# A nanobody on acylphosphatase: reading an interface one substitution at a time

Target, a bacterial acylphosphatase: MERLAVRFTGLVQGVGFRMTAQAVAKDLRLTGWVRNEADGSVLMHVQGPPEVLARCLEQIPRKTFGRVDNAQSSPLPVERDETGFEIRH

Starting binder, a nanobody: QVQLVESGGGLVRTGGSLRLSCAASGSDINILGFKWYRQAPGLQREWIATIKLEGSTFYASSVEGRFTGSRENEETVYLYLNNLEPEDTAVYYCEVFDPRSLKLYWGQGTQVTVSS

The predicted pose of the binder on its target:
């Protein structure tokens, strides 16, 4: 069980990106949240098994209506008892 | 509001081909993003293709090389289904994202049946 902060850049706001990320994460049974950032990027916190996190990060750029130019990740402490995957504002 | 109509489904033998259509109305269709999904009986809906807002296309591994999605004119996108197998039997749905309204829209689906 690991947790990542992932920052997506590119054509990622105003294109339904957070909805795509939520759908991918829910299908993979991952937990966390995704939020638009003031600088035009999208920030995602996502938690689950490492191999499933890797699948999530592969699927989102393929499934989005937009374009991911970069996805930079960094580790976070695991959140105990987190459920669901939400869109934050 | 965007309205969607899928069509072009039918019965075809293994190895056959079909062209599915998704006709969109009620918005500037040149700026819409499109996805194709399918749902076989008793299974969850499966993503199969995205036609991105900028025009590039991506596919699920289960259909890559056999299916081709494209924007063919201002009102219509197609999904060309080639070398069909019985496992491709499903209702095929088009999903559209309208960046002006920030909403997703679905069509009613079109049935594809592939016989042995």
């Amino acid at each position: 069980m690991e947790r990542l902060a992932v920052r997506f850049t590119g054509l990622v706001q105003g294109v339904g990106f957070r909805m795509t990320a939520q759908a991918v994460a829910k299908d993979l049974r991952l937990t966390g949240w995704v939020r638009n950032e003031a600088d035009g990027s999208v920030l995602m916190h996502v938690q689950g098994p490492p191999e499933v996190l890797a699948r999530c990060l592969e699927q989102i750029p393929r499934k989005t209506f937009g374009r991911v130019d970069n996805a930079q990740s960094s580790p976070l402490p695991v959140e105990r008892d987190e459920t669901g995957f939400e869109i934050r504002h | 509001q965007v309205q969607l109509v899928e069509s072009g489904g039918g019965l075809v033998r293994t190895g056959g081909s079909l062209r599915l259509s998704c006709a969109a109305s009620g918005s500037d269709i040149n700026i819409l993003g499109f996805k194709w999904y399918r749902q076989a009986p008793g299974l969850q809906r499966e993503w199969i293709a995205t036609i991105k807002l900028e025009g590039s296309t991506f596919y699920a591994s289960s259909v890559e090389g056999r299916f081709t999605g494209s924007r063919e004119n201002e009102e219509t996108v197609y999904l060309y289904l080639n070398n069909l197998e019985p496992e491709d039997t499903a209702v095929y749905y088009c999903e559209v994202f309208d960046p002006r309204s920030l909403k997703l829209y679905w069509g009613q689906g079109t049935q594809v049946t592939v016989s042995s």

Acylphosphatases are small enzymes that cleave acyl phosphates. Residues are numbered sequentially along each chain. Every structure and every effect on binding described here is the output of a computational model; nothing has been measured.

The modelled site on the target has two sides. One is a loop with Gly14, Val15 and Gly16, leading into a helix with Met19 and Thr20. The other is the stretch Pro61, Arg62, Lys63, Thr64, Phe65 and Gly66. Phe65 offers a greasy aromatic surface, Arg62 a positive charge, and several backbone groups are open to hydrogen bonds.

In the starting binder, Lys35 in CDR1 hydrogen-bonds to the target's Thr20 and to the backbone of Lys63. Lys52 in CDR2 does the same with the backbone of Pro61, Thr64 and Gly66. Phe97 in CDR3 lies across Gly14, Val15, Gly16, Met19 and Phe65, with Leu104 beside it on Met19 and Phe65. This design is the first reference, and each round changes the current one.

## L53I

Leu53 sits in CDR2. Its side chain packs against the target's Val15 and Phe65, while its backbone hydrogen-bonds with the backbone of Phe65. What happens when leucine becomes isoleucine, an equally greasy side chain of different shape?

Result: the substitution is predicted to be harmless, with a rank about level with the reference, which stays as it is. Ile53 keeps both packing partners and the backbone bond, and adds Leu11. Similar size and greasiness probably explain the small effect.

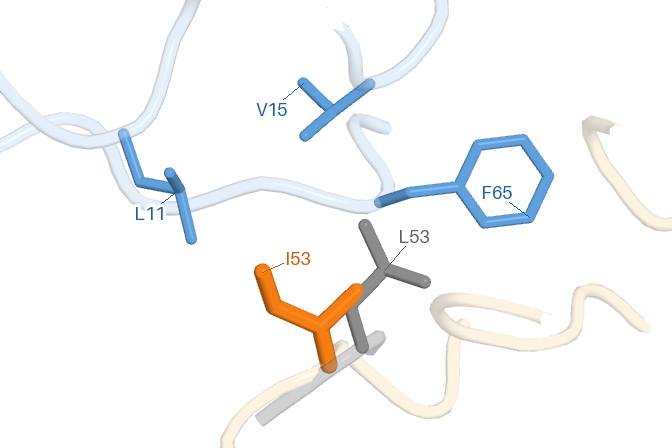
Close-up of L53I, with the old side chain gray, the new one orange, and the target's Leu11, Val15 and Phe65 blue. Dashes in these pictures mark polar contacts in a single prediction; some don't hold up in repeat predictions, and the text doesn't count them.

## G33I + K52L

Gly33, in CDR1, has only slight contact with the target's Phe65. Lys52 makes the three backbone hydrogen bonds described above and also packs on Phe65. Can two greasy side chains take over here?

Result: the pair ranks far lower, and the reference is kept. The model no longer settles on a clear placement, so there are no new contacts to read. Leucine cannot form lysine's hydrogen bonds, which is a likely part of the problem, but isoleucine at 33 may share the blame.

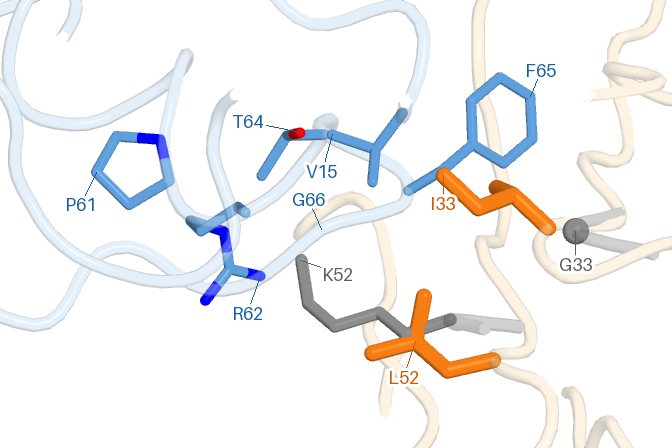
Close-up of K52L and G33I, the variant laid onto the earlier design's pose, near the target's Val15, Pro61, Arg62, Thr64, Phe65 and Gly66.

## E95F

Glu95 is in CDR3, where it just grazes the target's Phe65. Would a phenylalanine do more beside another aromatic ring?

Result: predicted affinity falls by a large margin, and the reference stands. Again the model finds no placement it trusts. Phenylalanine removes glutamate's negative charge, which may matter, although the slight contact at this position doesn't show how.

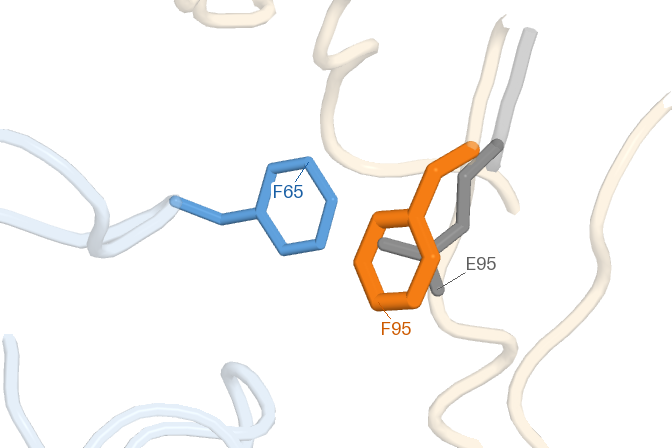
Close-up of E95F beside the target's Phe65.

## F58Y + P99S

Phe58, in CDR2, packs on the target's Arg62. Pro99, in CDR3, makes marginal contact with Gly14. What do a hydroxyl at 58 and a small polar residue at 99 change?

Result: very little is predicted to change, and neither substitution is carried forward. Tyr58 still packs on Arg62, and Ser99 still grazes Gly14. Lys52 loses its hydrogen bond to the backbone of Thr64. Tyrosine is close to phenylalanine in size and aromaticity, which fits the level result.

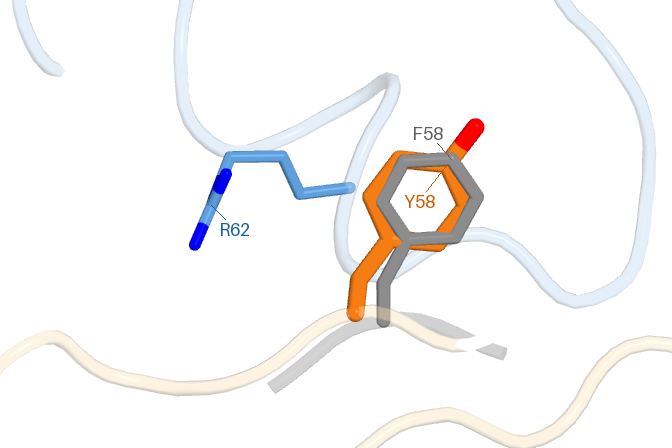
Close-up of F58Y against the target's Arg62.

## G33K + L102W

Gly33 returns, this time with a long charged replacement. Leu102, in CDR3, packs on the target's Gly14 and becomes the much larger tryptophan. Is there room for both?

Result: the double change is predicted to bind far worse, so the reference is unchanged. No dependable placement emerges. Both new side chains are much bulkier than the old ones, so crowding is a reasonable guess, but the round cannot say which one matters more.

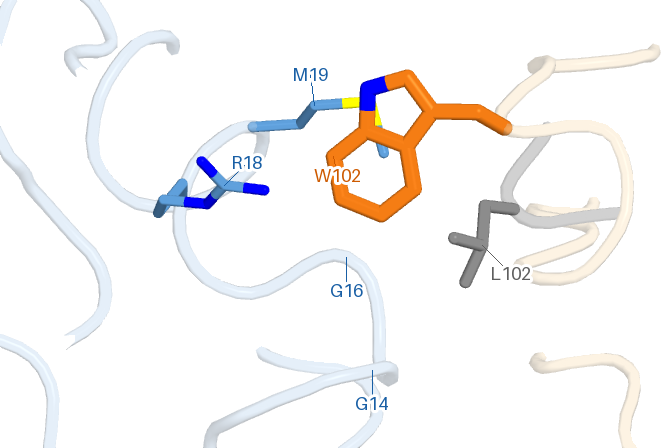
Close-up of L102W, the variant laid onto the earlier design's pose, near the target's Gly14, Gly16, Arg18 and Met19.

## K35F + K52Q

Lys35 hydrogen-bonds to the target's Thr20 and to the backbone of Lys63, and packs on Phe65. Lys52 serves the backbone of Pro61, Thr64 and Gly66. Can an aromatic ring and a shorter, uncharged polar side chain replace two lysines?

Result: there is a large predicted loss, and both lysines stay in the reference. The model cannot place the variant with confidence. Phenylalanine has no hydrogen-bonding group in its side chain, and glutamine has less reach than lysine, so lost hydrogen bonds are the likely reason. The two effects remain tangled.

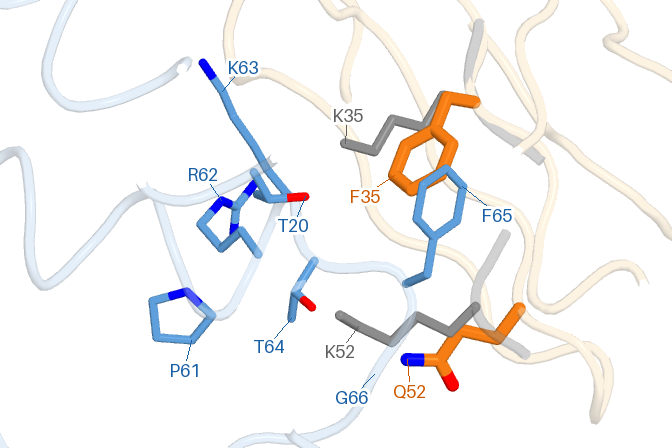
Close-up of K52Q and K35F, the variant laid onto the earlier design's pose, near the target's Thr20, Pro61, Arg62, Lys63, Thr64, Phe65 and Gly66.

## F58E + P99S

Position 58 comes up again, with Phe58 packed on the target's Arg62, and Pro99 once more becomes serine. What does a negative charge do next to an arginine?

Result: this version ranks higher and becomes the new reference, carrying Glu58 and Ser99. Glu58 still packs on Arg62 and now forms a salt bridge with it, while Ser99 has no steady contact with the target. Opposite charges suit each other, and P99S made no clear difference alongside F58Y, so the gain points towards glutamate.

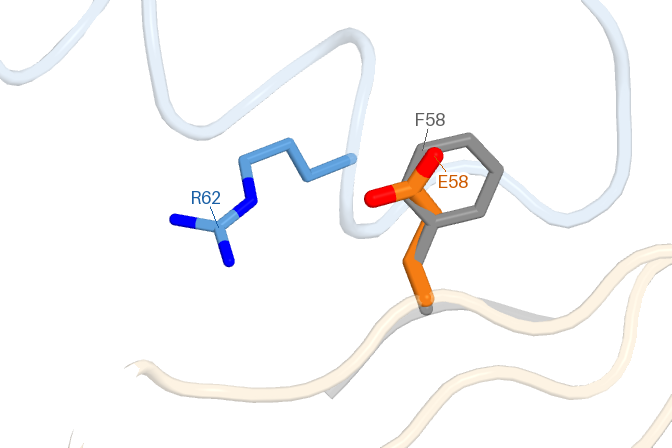
Close-up of F58E against the target's Arg62.

## L32A

Leu32, in CDR1, packs on the target's Val15. Alanine is also nonpolar but much smaller. Does trimming a greasy contact cost anything?

Result: the substitution is predicted to be very helpful, a large gain, and Ala32 joins the reference. Yet the new side chain only brushes Val15 and Phe65. The contacts therefore don't explain the improvement; leucine's extra bulk may have been a poor fit, but that is only a guess.

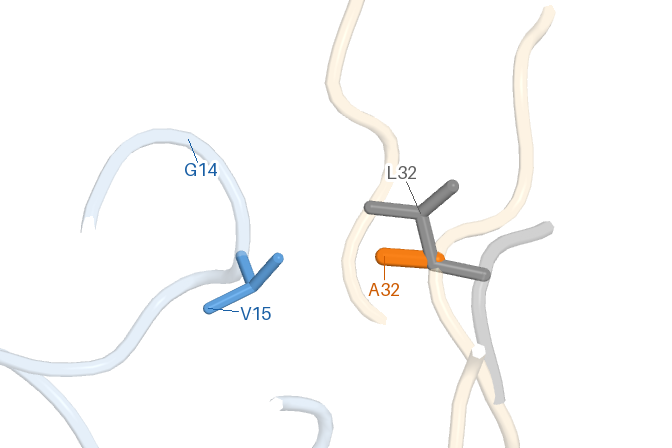
Close-up of L32A near the target's Gly14 and Val15.

## E95G + L102V

Glu95 still has slight contact with the target's Phe65. Leu102 now lies at the edge of Met19. Glycine removes the first side chain altogether, and valine shortens the second. Do such lightly engaged positions matter?

Result: the pair is predicted to be strongly harmful, and the reference holds. Both new residues keep the same faint contacts, and Thr50 even gains packing on Phe65, so the visible interface doesn't account for the drop. Glycine, like the earlier phenylalanine, lacks glutamate's charge, but L102V is not ruled out as a cause.

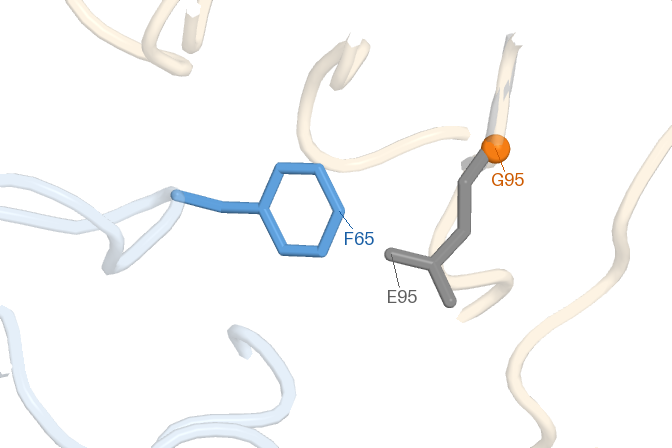
Close-up of E95G beside the target's Phe65.

## F34S

Phe34, in CDR1, makes only light contact with the target's Phe65. If it does so little directly, can a small polar serine stand in?

Result: predicted affinity falls, and Phe34 stays. Ser34 has the same light contact and Leu53 gains packing on Phe65, but Phe97 loses its packing on Gly16 and Met19. Phe34 may help indirectly, its large ring supporting neighbouring residues in a way serine cannot.

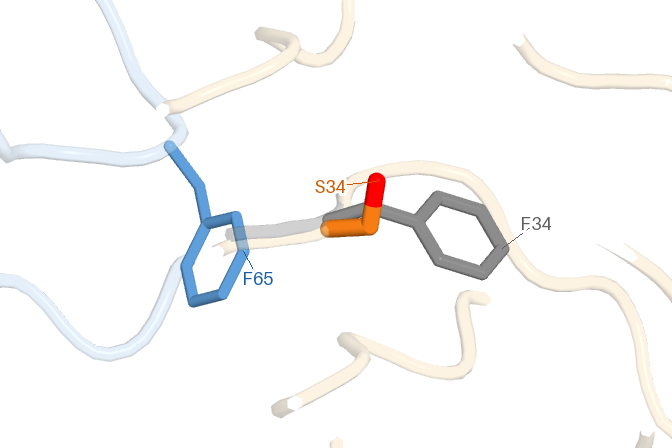
Close-up of F34S near the target's Phe65.

## E58F + R100S

Glu58 now holds a salt bridge with the target's Arg62 and packs on it. Arg100, in CDR3, has no steady contact with the target. What if phenylalanine returns to 58 while serine replaces the arginine?

Result: the variant ranks lower, and the reference keeps Glu58 and Arg100. Phe58 packs on Arg62 but has no charge to offer it. New contacts appear elsewhere: Glu54 on Arg67, Glu95 on Phe65, and a hydrogen bond from Ser99 to the backbone of Gly14. They don't make up the difference. The lost salt bridge is the likeliest reason, though R100S is not tested alone.

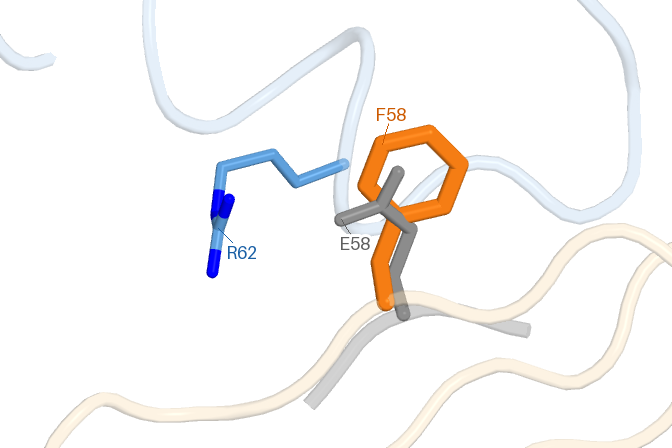
Close-up of E58F against the target's Arg62.

## K35I + K52S

The two lysines are replaced together again. Lys35 still bonds to the target's Thr20 and the backbone of Lys63, and Lys52 to the backbone of Pro61, Thr64 and Gly66; both pack on Phe65. Do isoleucine and serine fare differently from the earlier pair?

Result: they are predicted to bind far worse, and the reference is untouched. The model offers no reliable placement. Isoleucine's side chain cannot hydrogen-bond, and serine's is much shorter than lysine's, so the same inference applies: the lysines' bonds are hard to replace.

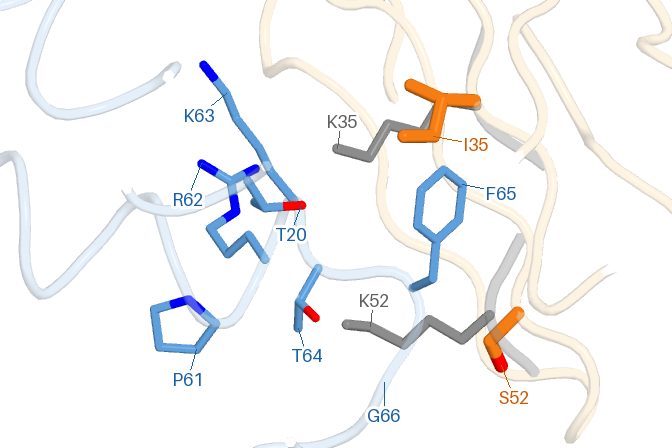
Close-up of K52S and K35I, the variant laid onto the earlier design's pose, near the target's Thr20, Pro61, Arg62, Lys63, Thr64, Phe65 and Gly66.

## F97V

Phe97, in CDR3, covers the target's Gly14, Val15, Gly16, Met19 and Phe65. Valine is greasy too, but smaller and without a ring. Is greasiness enough?

Result: the predicted loss is large, and Phe97 remains. No trustworthy placement survives this single substitution. Valine probably cannot cover so broad a patch.

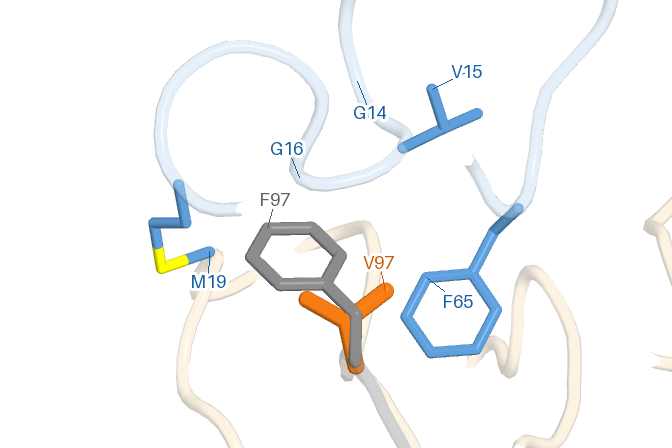
Close-up of F97V near the target's Gly14, Val15, Gly16, Met19 and Phe65.

## L53I + L102A

In the current reference, Leu53 packs on the target's Leu11 and shares a backbone hydrogen bond with Phe65. Leu102 just reaches Met19. L53I made little difference in the starting design; what happens when it comes with a smaller residue at 102?

Result: the pair is predicted to bind better, and both substitutions enter the reference. Ile53 keeps the backbone bond but loses the packing on Leu11, and Ala102 still only skims Met19. These contacts don't explain the gain, nor does the round show which substitution brings it.

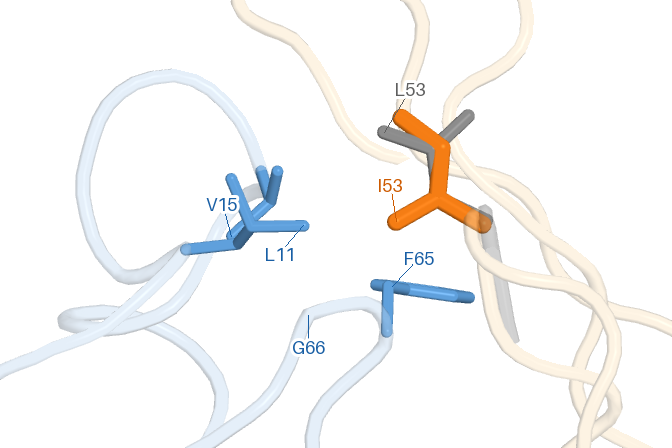
Close-up of L53I near the target's Leu11, Val15, Phe65 and Gly66.

## G33D + I53L

Gly33 still grazes the target's Phe65, and Ile53 keeps its backbone bond there. Now aspartate goes in at 33, and leucine returns to 53. Can the loop accept a small charged side chain?

Result: the variant ranks far lower, and the reference is retained. The model loses its clear placement. Leucine at 53 was tolerated in earlier references, so suspicion falls on aspartate, perhaps because any side chain at 33 takes up space that glycine leaves free.

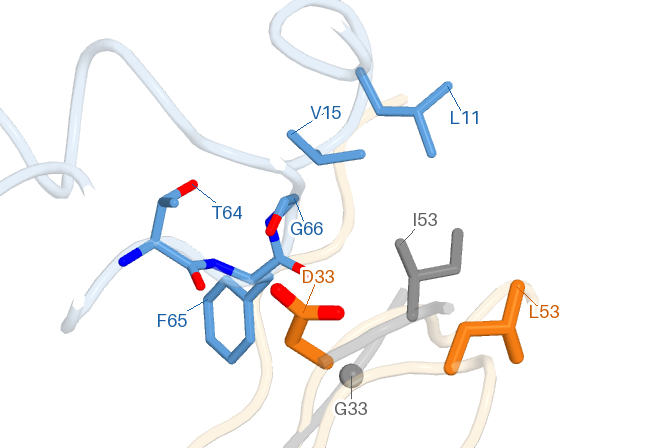
Close-up of I53L and G33D, the variant laid onto the earlier design's pose, near the target's Leu11, Val15, Thr64, Phe65 and Gly66.

## E58I + L104Y

Glu58 packs on and forms a salt bridge with the target's Arg62. Leu104, in CDR3, packs on Met19 and Phe65. Could tyrosine's added hydroxyl at 104 make up for an uncharged isoleucine at 58?

Result: the pair is predicted to be severely harmful, and the reference stays. Tyr104 keeps its packing and gains hydrogen bonds to Thr20 and the backbone of Gly16. Ile58 packs on Arg62 without the salt bridge, and Thr50 loses its packing on Lys63. Losing the charge pair probably hurts, but tyrosine's larger size may too.

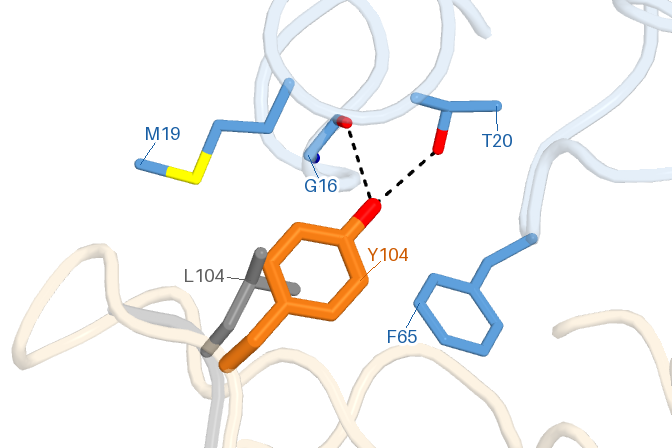
Close-up of L104Y near the target's Gly16, Met19, Thr20 and Phe65.

## The best design and what this target wants

The best design carries L32A, L53I, F58E, P99S and L102A, and it ranks far higher than the start, with a confidently predicted interface.

Best binder sequence: QVQLVESGGGLVRTGGSLRLSCAASGSDINIAGFKWYRQAPGLQREWIATIKIEGSTEYASSVEGRFTGSRENEETVYLYLNNLEPEDTAVYYCEVFDSRSAKLYWGQGTQVTVSS

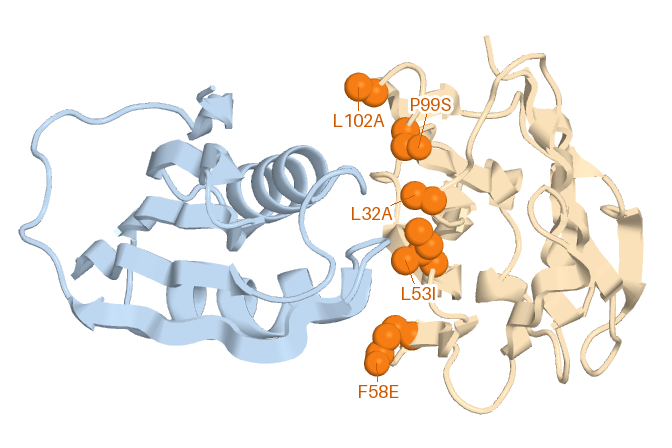
The whole final complex, target pale blue and binder pale orange, with the side chains that differ from the start as orange spheres.

The predictions favor long, hydrogen-bonding lysines at binder positions 35 and 52, facing the target's Thr20 and the backbone from Pro61 to Gly66. Both double replacements fail badly, although neither lysine is tested alone. Position 97 favors a broad aromatic side chain over the glycine loop, Met19 and Phe65; valine is too little. Leucine at 104 serves the same greasy patch, and tyrosine there is doubtful.

Opposite the target's Arg62, position 58 favors a negative charge. Aromatic residues pack there but rank lower, and isoleucine appears only in a failed pair.

Some positions matter more than their contacts suggest. Glycine at 33 is best left alone, since isoleucine, lysine and aspartate all appear in failed variants, each with a partner. Glu95 and Phe34 are also worth keeping. Alanine at 32 is strongly favored, while at 102 alanine is promising but unproven alone. At 53, leucine and isoleucine both keep the backbone bond to Phe65.

The broad lesson is to match charge with charge at Arg62, keep the lysines' hydrogen bonds, cover the greasy patch with Phe97, and avoid adding bulk at glycine 33.